Client: The target is a DUF2004 domain-containing protein, with this sequence: MEMAVTDSLRQQAYALAAAFVHTLDRRDPVALQRDWALSAAVAEEVIDMLDSYFAANQVLSLAPLAQAFVPGKGDRPAVDVYATDAGPLGLECLLLADGEPDEATLHLEMSGHDGALRLHYHYIGS

The starting design is a 67-residue minibinder: DEEQERLFRRNFLEMRMLLRTLRELPGGSEEEVERLYRRMEEVMRKVREELDEEFIRRFYREFARLV

Folding the sequences together gives this model.
């Protein structure tokens, strides 16, 4: 069992998650389906969830890379990458609205190999 | 009221997403299943604490249709 998440894997996961959040920021259901393999129903649900937290004119982002992995309050980083017993990496990412933390957290899974990770969306919650 | 409707929708969508994630998990991922159940319990706690009684009853009624 791999016991540690490497810096290389964190950076790759960050890049992939940032690209996904960029798609969320656009509220583009076609891009969610085409680029991230969400079903039409899931893409609609994601946009509904974003609308429940954020105004349409707010810009969504991850924490800047320089701060993303620095432990914050409660010893949890804004982008938390962890190993799972199933093999894939789990991610919990705080969503920023106009650069400021908010209540919403993005939950993702990253599978594959070093240099070839792929993202699977799970849910948004608080 | 608008605040209650927003809180209802947010919690209900989270629950629906959690159920979908649980159904899609491959077999043998016991730790991830447990994490999802704990999140679902947290959603139910928020529902009981944040929503008015009429919205709580609506939540349980509509949630029963998801399972």
């Amino acid at each position: 069992m791999e016991m540690a998440v490497t810096d290389s894997l964190r950076q790759q996961a960050y890049a992939l998650a940032a690209a996904f959040v960029h798609t969320l920021d656009r509220r583009d259901p076609v891009a969610l389906q085409r680029d991230w393999a969400l079903s039409a129903a899931v893409a609609e649900e994601v946009i509904d969830m974003l609308d429940s937290y954020f105004a349409a004119n707010q810009v969504l982002s991850l924490a800047p890379l320089a701060q993303a992995f620095v432990p914050g309050k409660g010893d949890r980083p804004a982008v938390d990458v962890y190993a799972t017993d199933a093999g894939p990496l789990g991610l919990e990412c705080l969503l920023l609205a106009d650069g400021e933390p908010d209540e919403a957290t993005l939950h993702l899974e990253m599978s594959g190999h070093d240099g070839a990770l792929r993202l699977h969306y799970h849910y948004i919650g608080s | 009221d608008e605040e209650q409707e927003r809180l209802f929708r947010r919690n209900f969508l989270e629950m629906r997403m959690l159920l979908r994630t649980l159904r899609e998990l491959p077999g043998g991922s016991e730790e991830e299943v447990e994490r999802l159940y704990r999140r679902m319990e947290e959603v139910m706690r928020k529902v009981r604490e944040e929503l008015d009684e009429e919205f709580i009853r609506r939540f349980y009624r509509e949630f029963a249709r998801l399972v």

Where does it sit?

Consultant: Its first helix lies against the target's helical stretch from Val42 to Tyr53 and the strand carrying His122 and Tyr123. Its second helix reaches target Tyr82, Asp85 and Glu92. All structures and outcomes here are computed predictions, not laboratory measurements.

Client: How should E31R with L36K affect complex formation?

Consultant: Complex formation is predicted to be favored, and both substitutions carry forward. Binder Glu31 sits near the like charge of target Asp85. Arg31 removes that likely repulsion, keeps the backbone hydrogen bond and adds a salt bridge to target Glu2. Binder Lys36 rests against target Tyr123, as leucine does. The charge reversal plausibly helps, but neither substitution is tested alone.

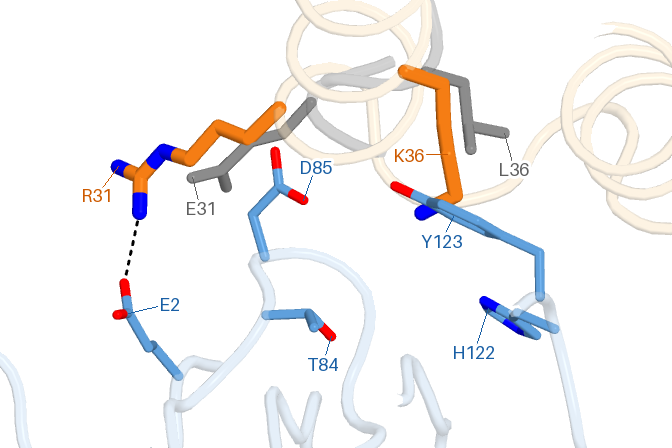
E31R and L36K near target Glu2, Asp85 and Tyr123, with old side chains gray, new ones orange and target residues blue. In every panel, a dashed line is a polar contact in that particular model; the text follows the consensus of the predictions, so the two can differ.

Client: Is the E32Q variant predicted to be a weaker or stronger partner?

Consultant: Weaker than the best design so far, by prediction. Binder Gln32 keeps glutamate's hydrogen bond to target Tyr82 but stops packing against it, and binder Arg31 loses its packing with target Asp85. Removing the charge may disturb the local fit.

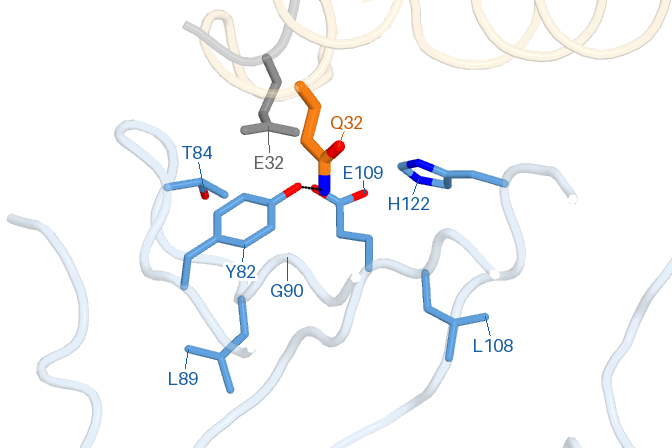
E32Q beside target Tyr82 and Thr84.

Client: What do R10W, E32F and R39L do to the complex's modeled strength?

Consultant: They are predicted to weaken it greatly, leaving no reliable binding arrangement. Binder Arg10 normally pairs with target Glu103 and hydrogen-bonds to the target's Ser52 backbone, while binder Glu32 and Arg39 bond to target Tyr82 and Ser126. Hydrophobic replacements probably forfeit these polar links, though the blame cannot be divided.

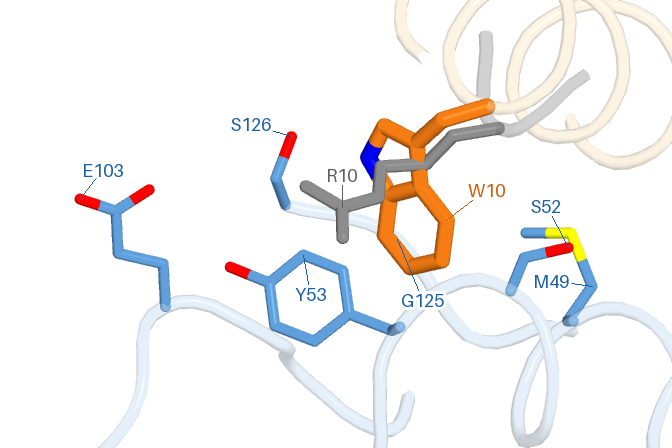
R10W near target Ser52, Tyr53 and Glu103.

Client: What is the forecast for complex formation with R9H, E14D and R39K?

Consultant: It is predicted to be strongly disfavored, with the binder's placement uncertain. Beforehand, binder Arg9 only grazes the target helix, while binder Glu14 and Arg39 hydrogen-bond to the backbone of target Ser126. Aspartate and lysine preserve charge but may lack the reach.

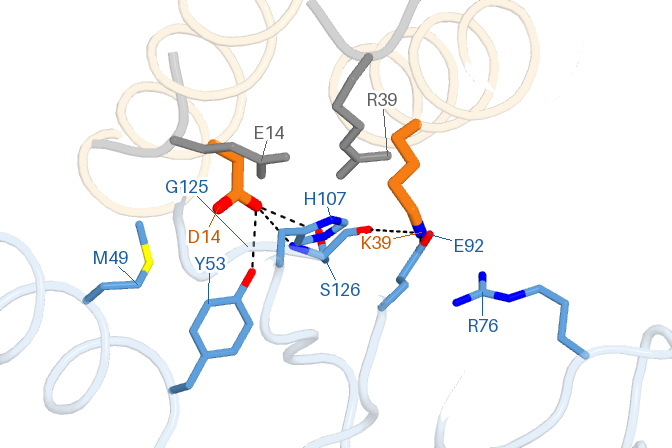
E14D and R39K with target Glu92, Gly125 and Ser126.

Client: Should K46I make a weaker or stronger partner?

Consultant: A weaker one is expected. Binder Lys46 hydrogen-bonds to target Ser126, whereas isoleucine has no side-chain donor and finds no lasting contact. Binder Arg31 also trades its salt bridge with target Glu2 for one with Asp80, suggesting effects beyond the substituted site.

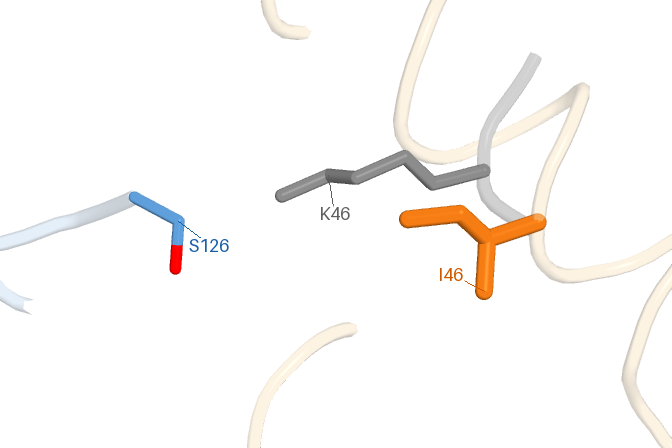
K46I beside target Ser126.

Client: What happens to the computed strength with R20H?

Consultant: It is predicted to fall sharply, and no dependable complex emerges. Binder Arg20 lies against target Val42, pairs with target Glu45 and hydrogen-bonds to the target's His122 backbone. Histidine, shorter and mostly neutral, probably cannot span helix and strand that way.

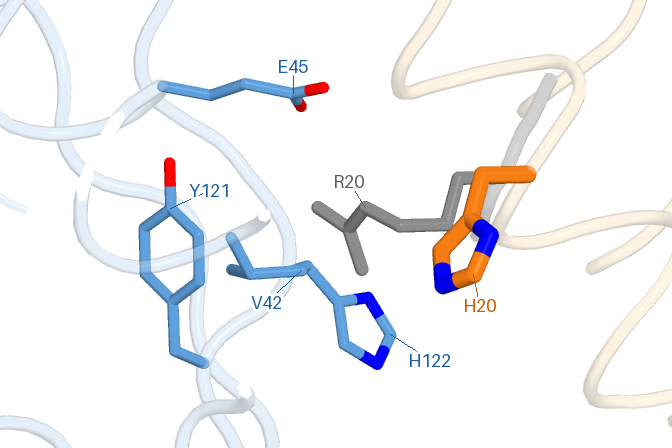
R20H among target Val42, Glu45 and His122.

Client: How do L13Q and L18F bear on complex formation?

Consultant: It is predicted to be heavily disfavored, and the new contacts are uncertain. Binder Leu13 nestles against target Asp48 and Met49, and binder Leu18 against target Tyr123. Glutamine may be too polar for the first spot, or phenylalanine too bulky for the second.

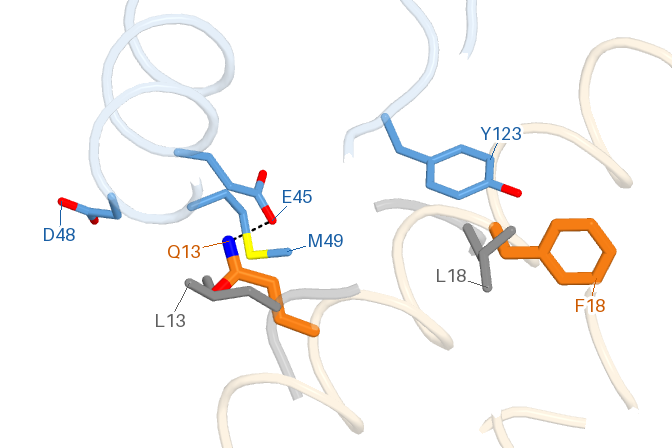
L13Q and L18F near target Asp48, Met49 and Tyr123.

Client: Is the variant with R20M and R39Q a weaker or stronger partner in the predictions?

Consultant: Far weaker, as modeled, with no settled placement. Neutral methionine cannot reproduce binder Arg20's salt bridge to target Glu45, which fits the histidine result. However, binder Arg39's hydrogen bond to target Ser126 may also be lost.

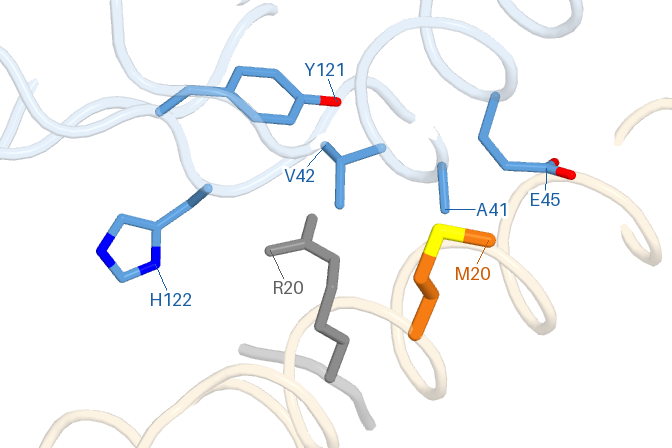
R20M near target Val42, Glu45 and His122.

Client: What do R9I and R35E do to the predicted strength?

Consultant: They greatly weaken the modeled complex, leaving its geometry in doubt. Binder Arg35 leans on target Tyr82 and forms a salt bridge with target Glu92, so glutamate there probably turns attraction into repulsion. Binder Arg9 makes little contact at this stage, but its replacement could contribute.

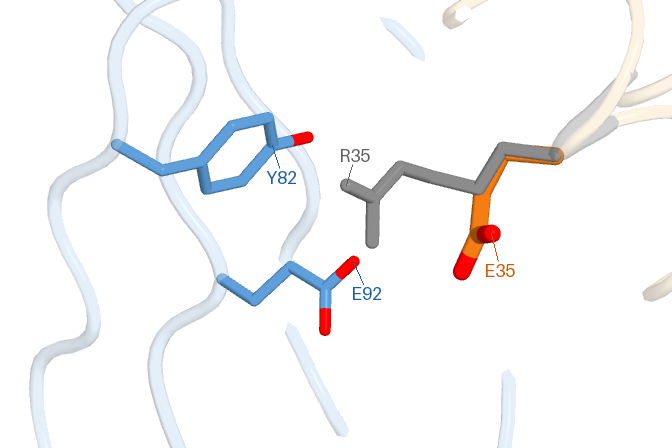
R35E near target Tyr82 and Glu92, with the variant overlaid on the earlier design's pose.

Client: What do you expect of L13V for complex formation?

Consultant: It is predicted to be strongly favored, and this variant becomes the best design so far. Binder Leu13 touches target Asp48 and Met49, whereas Val13 touches target Glu45 and Met49. Binder Arg10 gains a hydrogen bond to target Ser52, and binder Pro26 meets target Ala86, although other contacts go, including binder Met17's with target Met49. A smaller hydrophobic side chain may let the helix seat better.

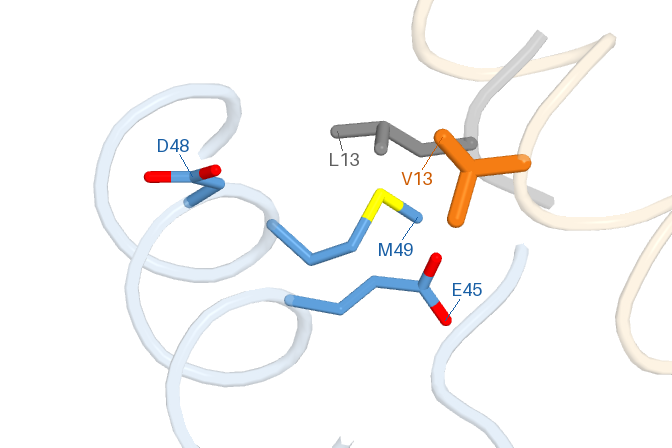
L13V against target Glu45, Asp48 and Met49.

Client: Would M17R, S29A and R39K give a weaker or stronger partner?

Consultant: Stronger, the prediction says, and all three carry forward. Binder Met17 touches only target Tyr123. Arg17 keeps that, packs against target Val42 and Glu45, forms a salt bridge with the latter and hydrogen-bonds to the target's His122 backbone. Binder Ala29 retains serine's loop contacts. Binder Arg39 by now hardly engages the target, while Lys39 pairs with target Glu92, albeit near the positive target Arg76. Arg17 adds the most contacts, but its share of the gain is unknown.

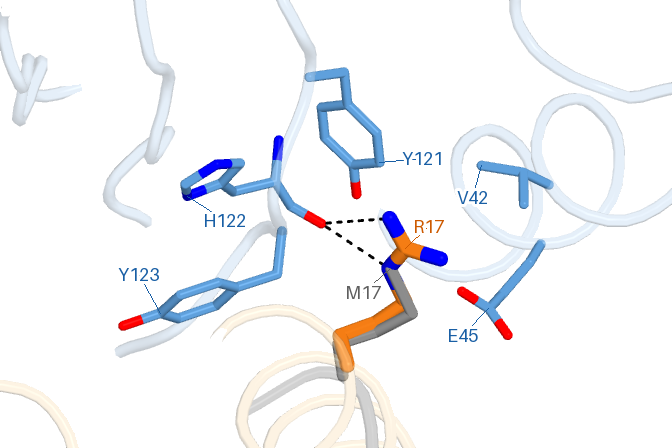
M17R among target Val42, Glu45, His122 and Tyr123.

Client: How do E32K and R35E change the complex's computed strength?

Consultant: They are predicted to reduce it severely, with no trustworthy arrangement. Binder Glu32 sits near target Asp85, so lysine might seem suitable. But binder Glu35 would face target Glu92 in place of arginine's salt bridge. Both variants containing R35E fare badly, though neither isolates it.

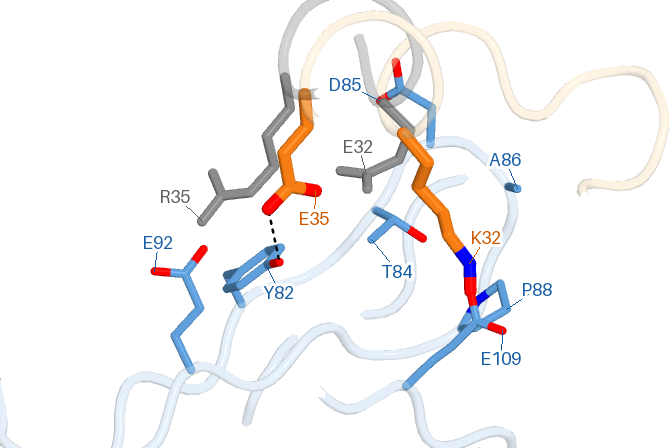
E32K and R35E near target Tyr82, Asp85 and Glu92.

Client: What is the outlook for complex formation with R9L?

Consultant: It is predicted to be strongly disfavored. In the best design so far, binder Arg9 forms a salt bridge with target Asp48; leucine holds no consistent contact. Binder Ala29 and Glu32 also lose contacts with the target's Asp85 loop, so that bridge may help position the whole binder.

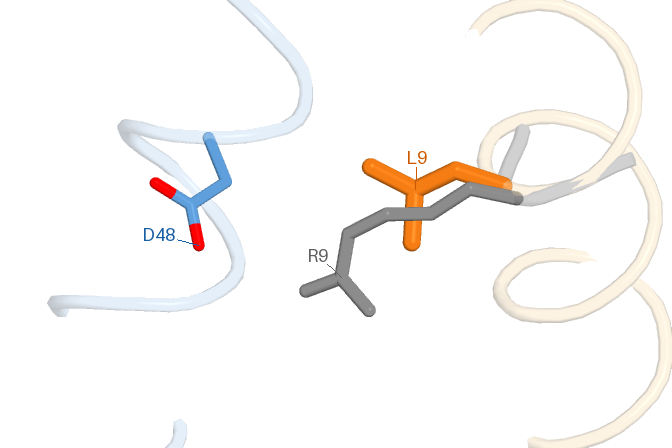
R9L beside target Asp48.

Client: Is the R31M variant expected to be a weaker or stronger partner?

Consultant: Apparently neither: predicted binding is about the same, so binder Arg31 stays. Methionine loses the salt bridge to target Glu2 but keeps the packing and backbone hydrogen bond with target Asp85. The bridge therefore seems dispensable.

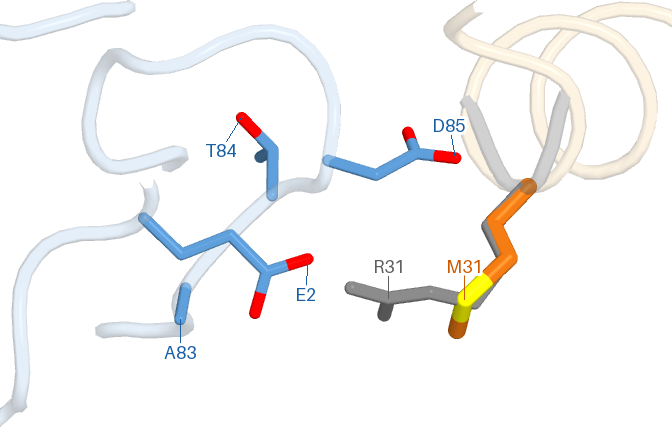
R31M near target Glu2 and Asp85.

Client: What do R16P, E32D and R35K do to the modeled strength?

Consultant: A large loss is predicted, and the binder cannot be placed reliably. Proline removes binder Arg16's means of pairing with target Glu45 and may distort the helix. The shorter binder Asp32 and Lys35 might also fit less well against target Thr84 and Tyr82.

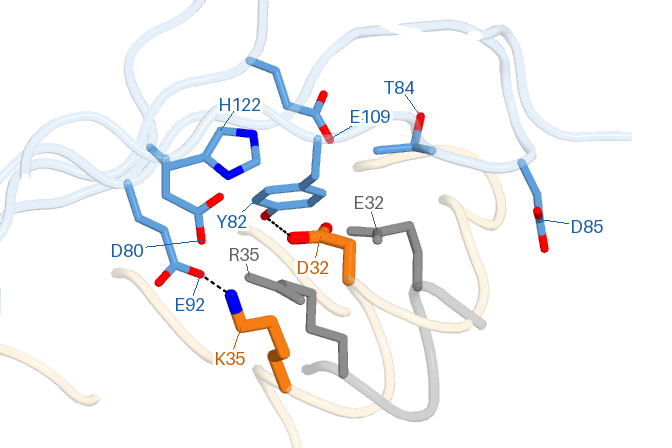
E32D and R35K near target Tyr82, Thr84 and Glu92.

Client: How should complex formation respond to R31K with K36N?

Consultant: It is predicted to be greatly disfavored, with no clear docking arrangement. The contacts do not explain this well: binder Arg31, beside target Glu2 and Asp85, can give way to methionine, and binder Lys36 only brushes target His122. Asparagine's low helix propensity is one possible cause.

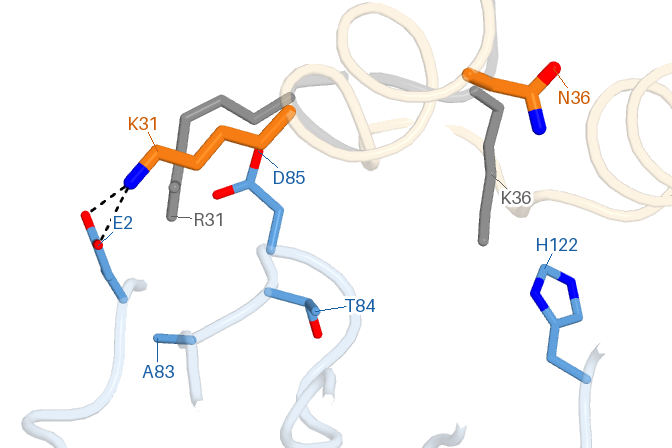
R31K and K36N near target Glu2, Asp85 and His122.

Client: Would R6T, R10K and L18W make a weaker or stronger partner?

Consultant: Much weaker, by prediction, with the new contacts unresolved. Binder Arg6 scarcely reaches target Ser52, but binder Arg10 engages target Ser52, Tyr53 and Glu103, a network lysine may not reproduce. Tryptophan could also crowd target Tyr123, where binder Leu18 fits.

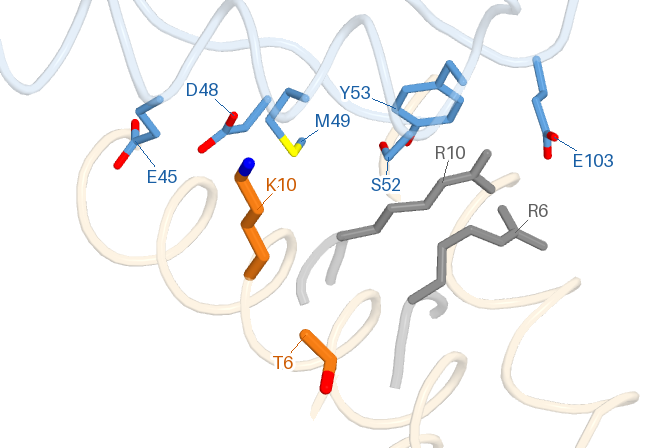
R10K and R6T near target Ser52, Tyr53 and Glu103, with the variant overlaid on the earlier design's pose.

Client: Which design is best overall?

Consultant: The one carrying L13V, M17R, S29A, E31R, L36K and R39K: DEEQERLFRRNFVEMRRLLRTLRELPGGAEREVERKYRKMEEVMRKVREELDEEFIRRFYREFARLV

Its predicted binding is far better than the starting design's, and its interface is modeled with confidence.

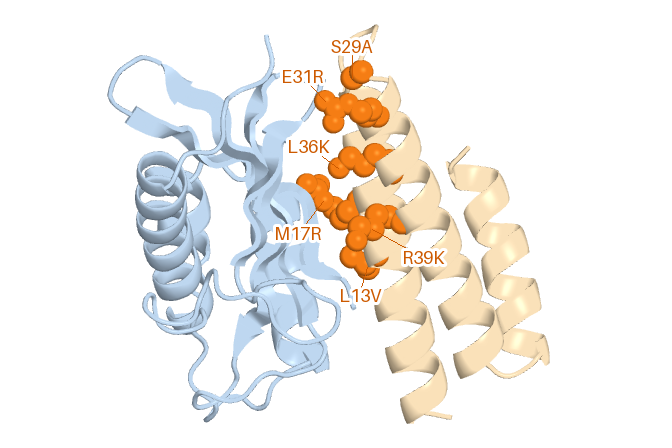
The final complex, with the target pale blue, the binder pale orange and side chains that differ from the start as orange spheres.

Client: What does this target want from a binder?

Consultant: The predictions favor long, positive side chains facing its acidic residues. On the first helix, binder Arg9 meets target Asp48, binder Arg10 meets target Glu103, and binder Arg16 and Arg17 meet target Glu45. Binder Arg20 also seems worth keeping, although that evidence predates Arg17. Among these charges, compact valine suits binder position 13, against target Met49, while binder Glu14 and Leu18 cover target Tyr123.

On the second helix, the favored design pairs binder Arg35 and Lys39 with target Glu92, rests binder Glu32 on target Thr84 and bonds binder Lys46 to target Ser126. Binder position 31 accepts arginine or methionine.

The predictions argue against swapping the charged binder residues at 9, 20, 32 and 46 for neutral ones. Less certainly, since these substitutions come in groups, they discourage an acid at 35, aromatics at 10 or 18, and residues that destabilize the helices.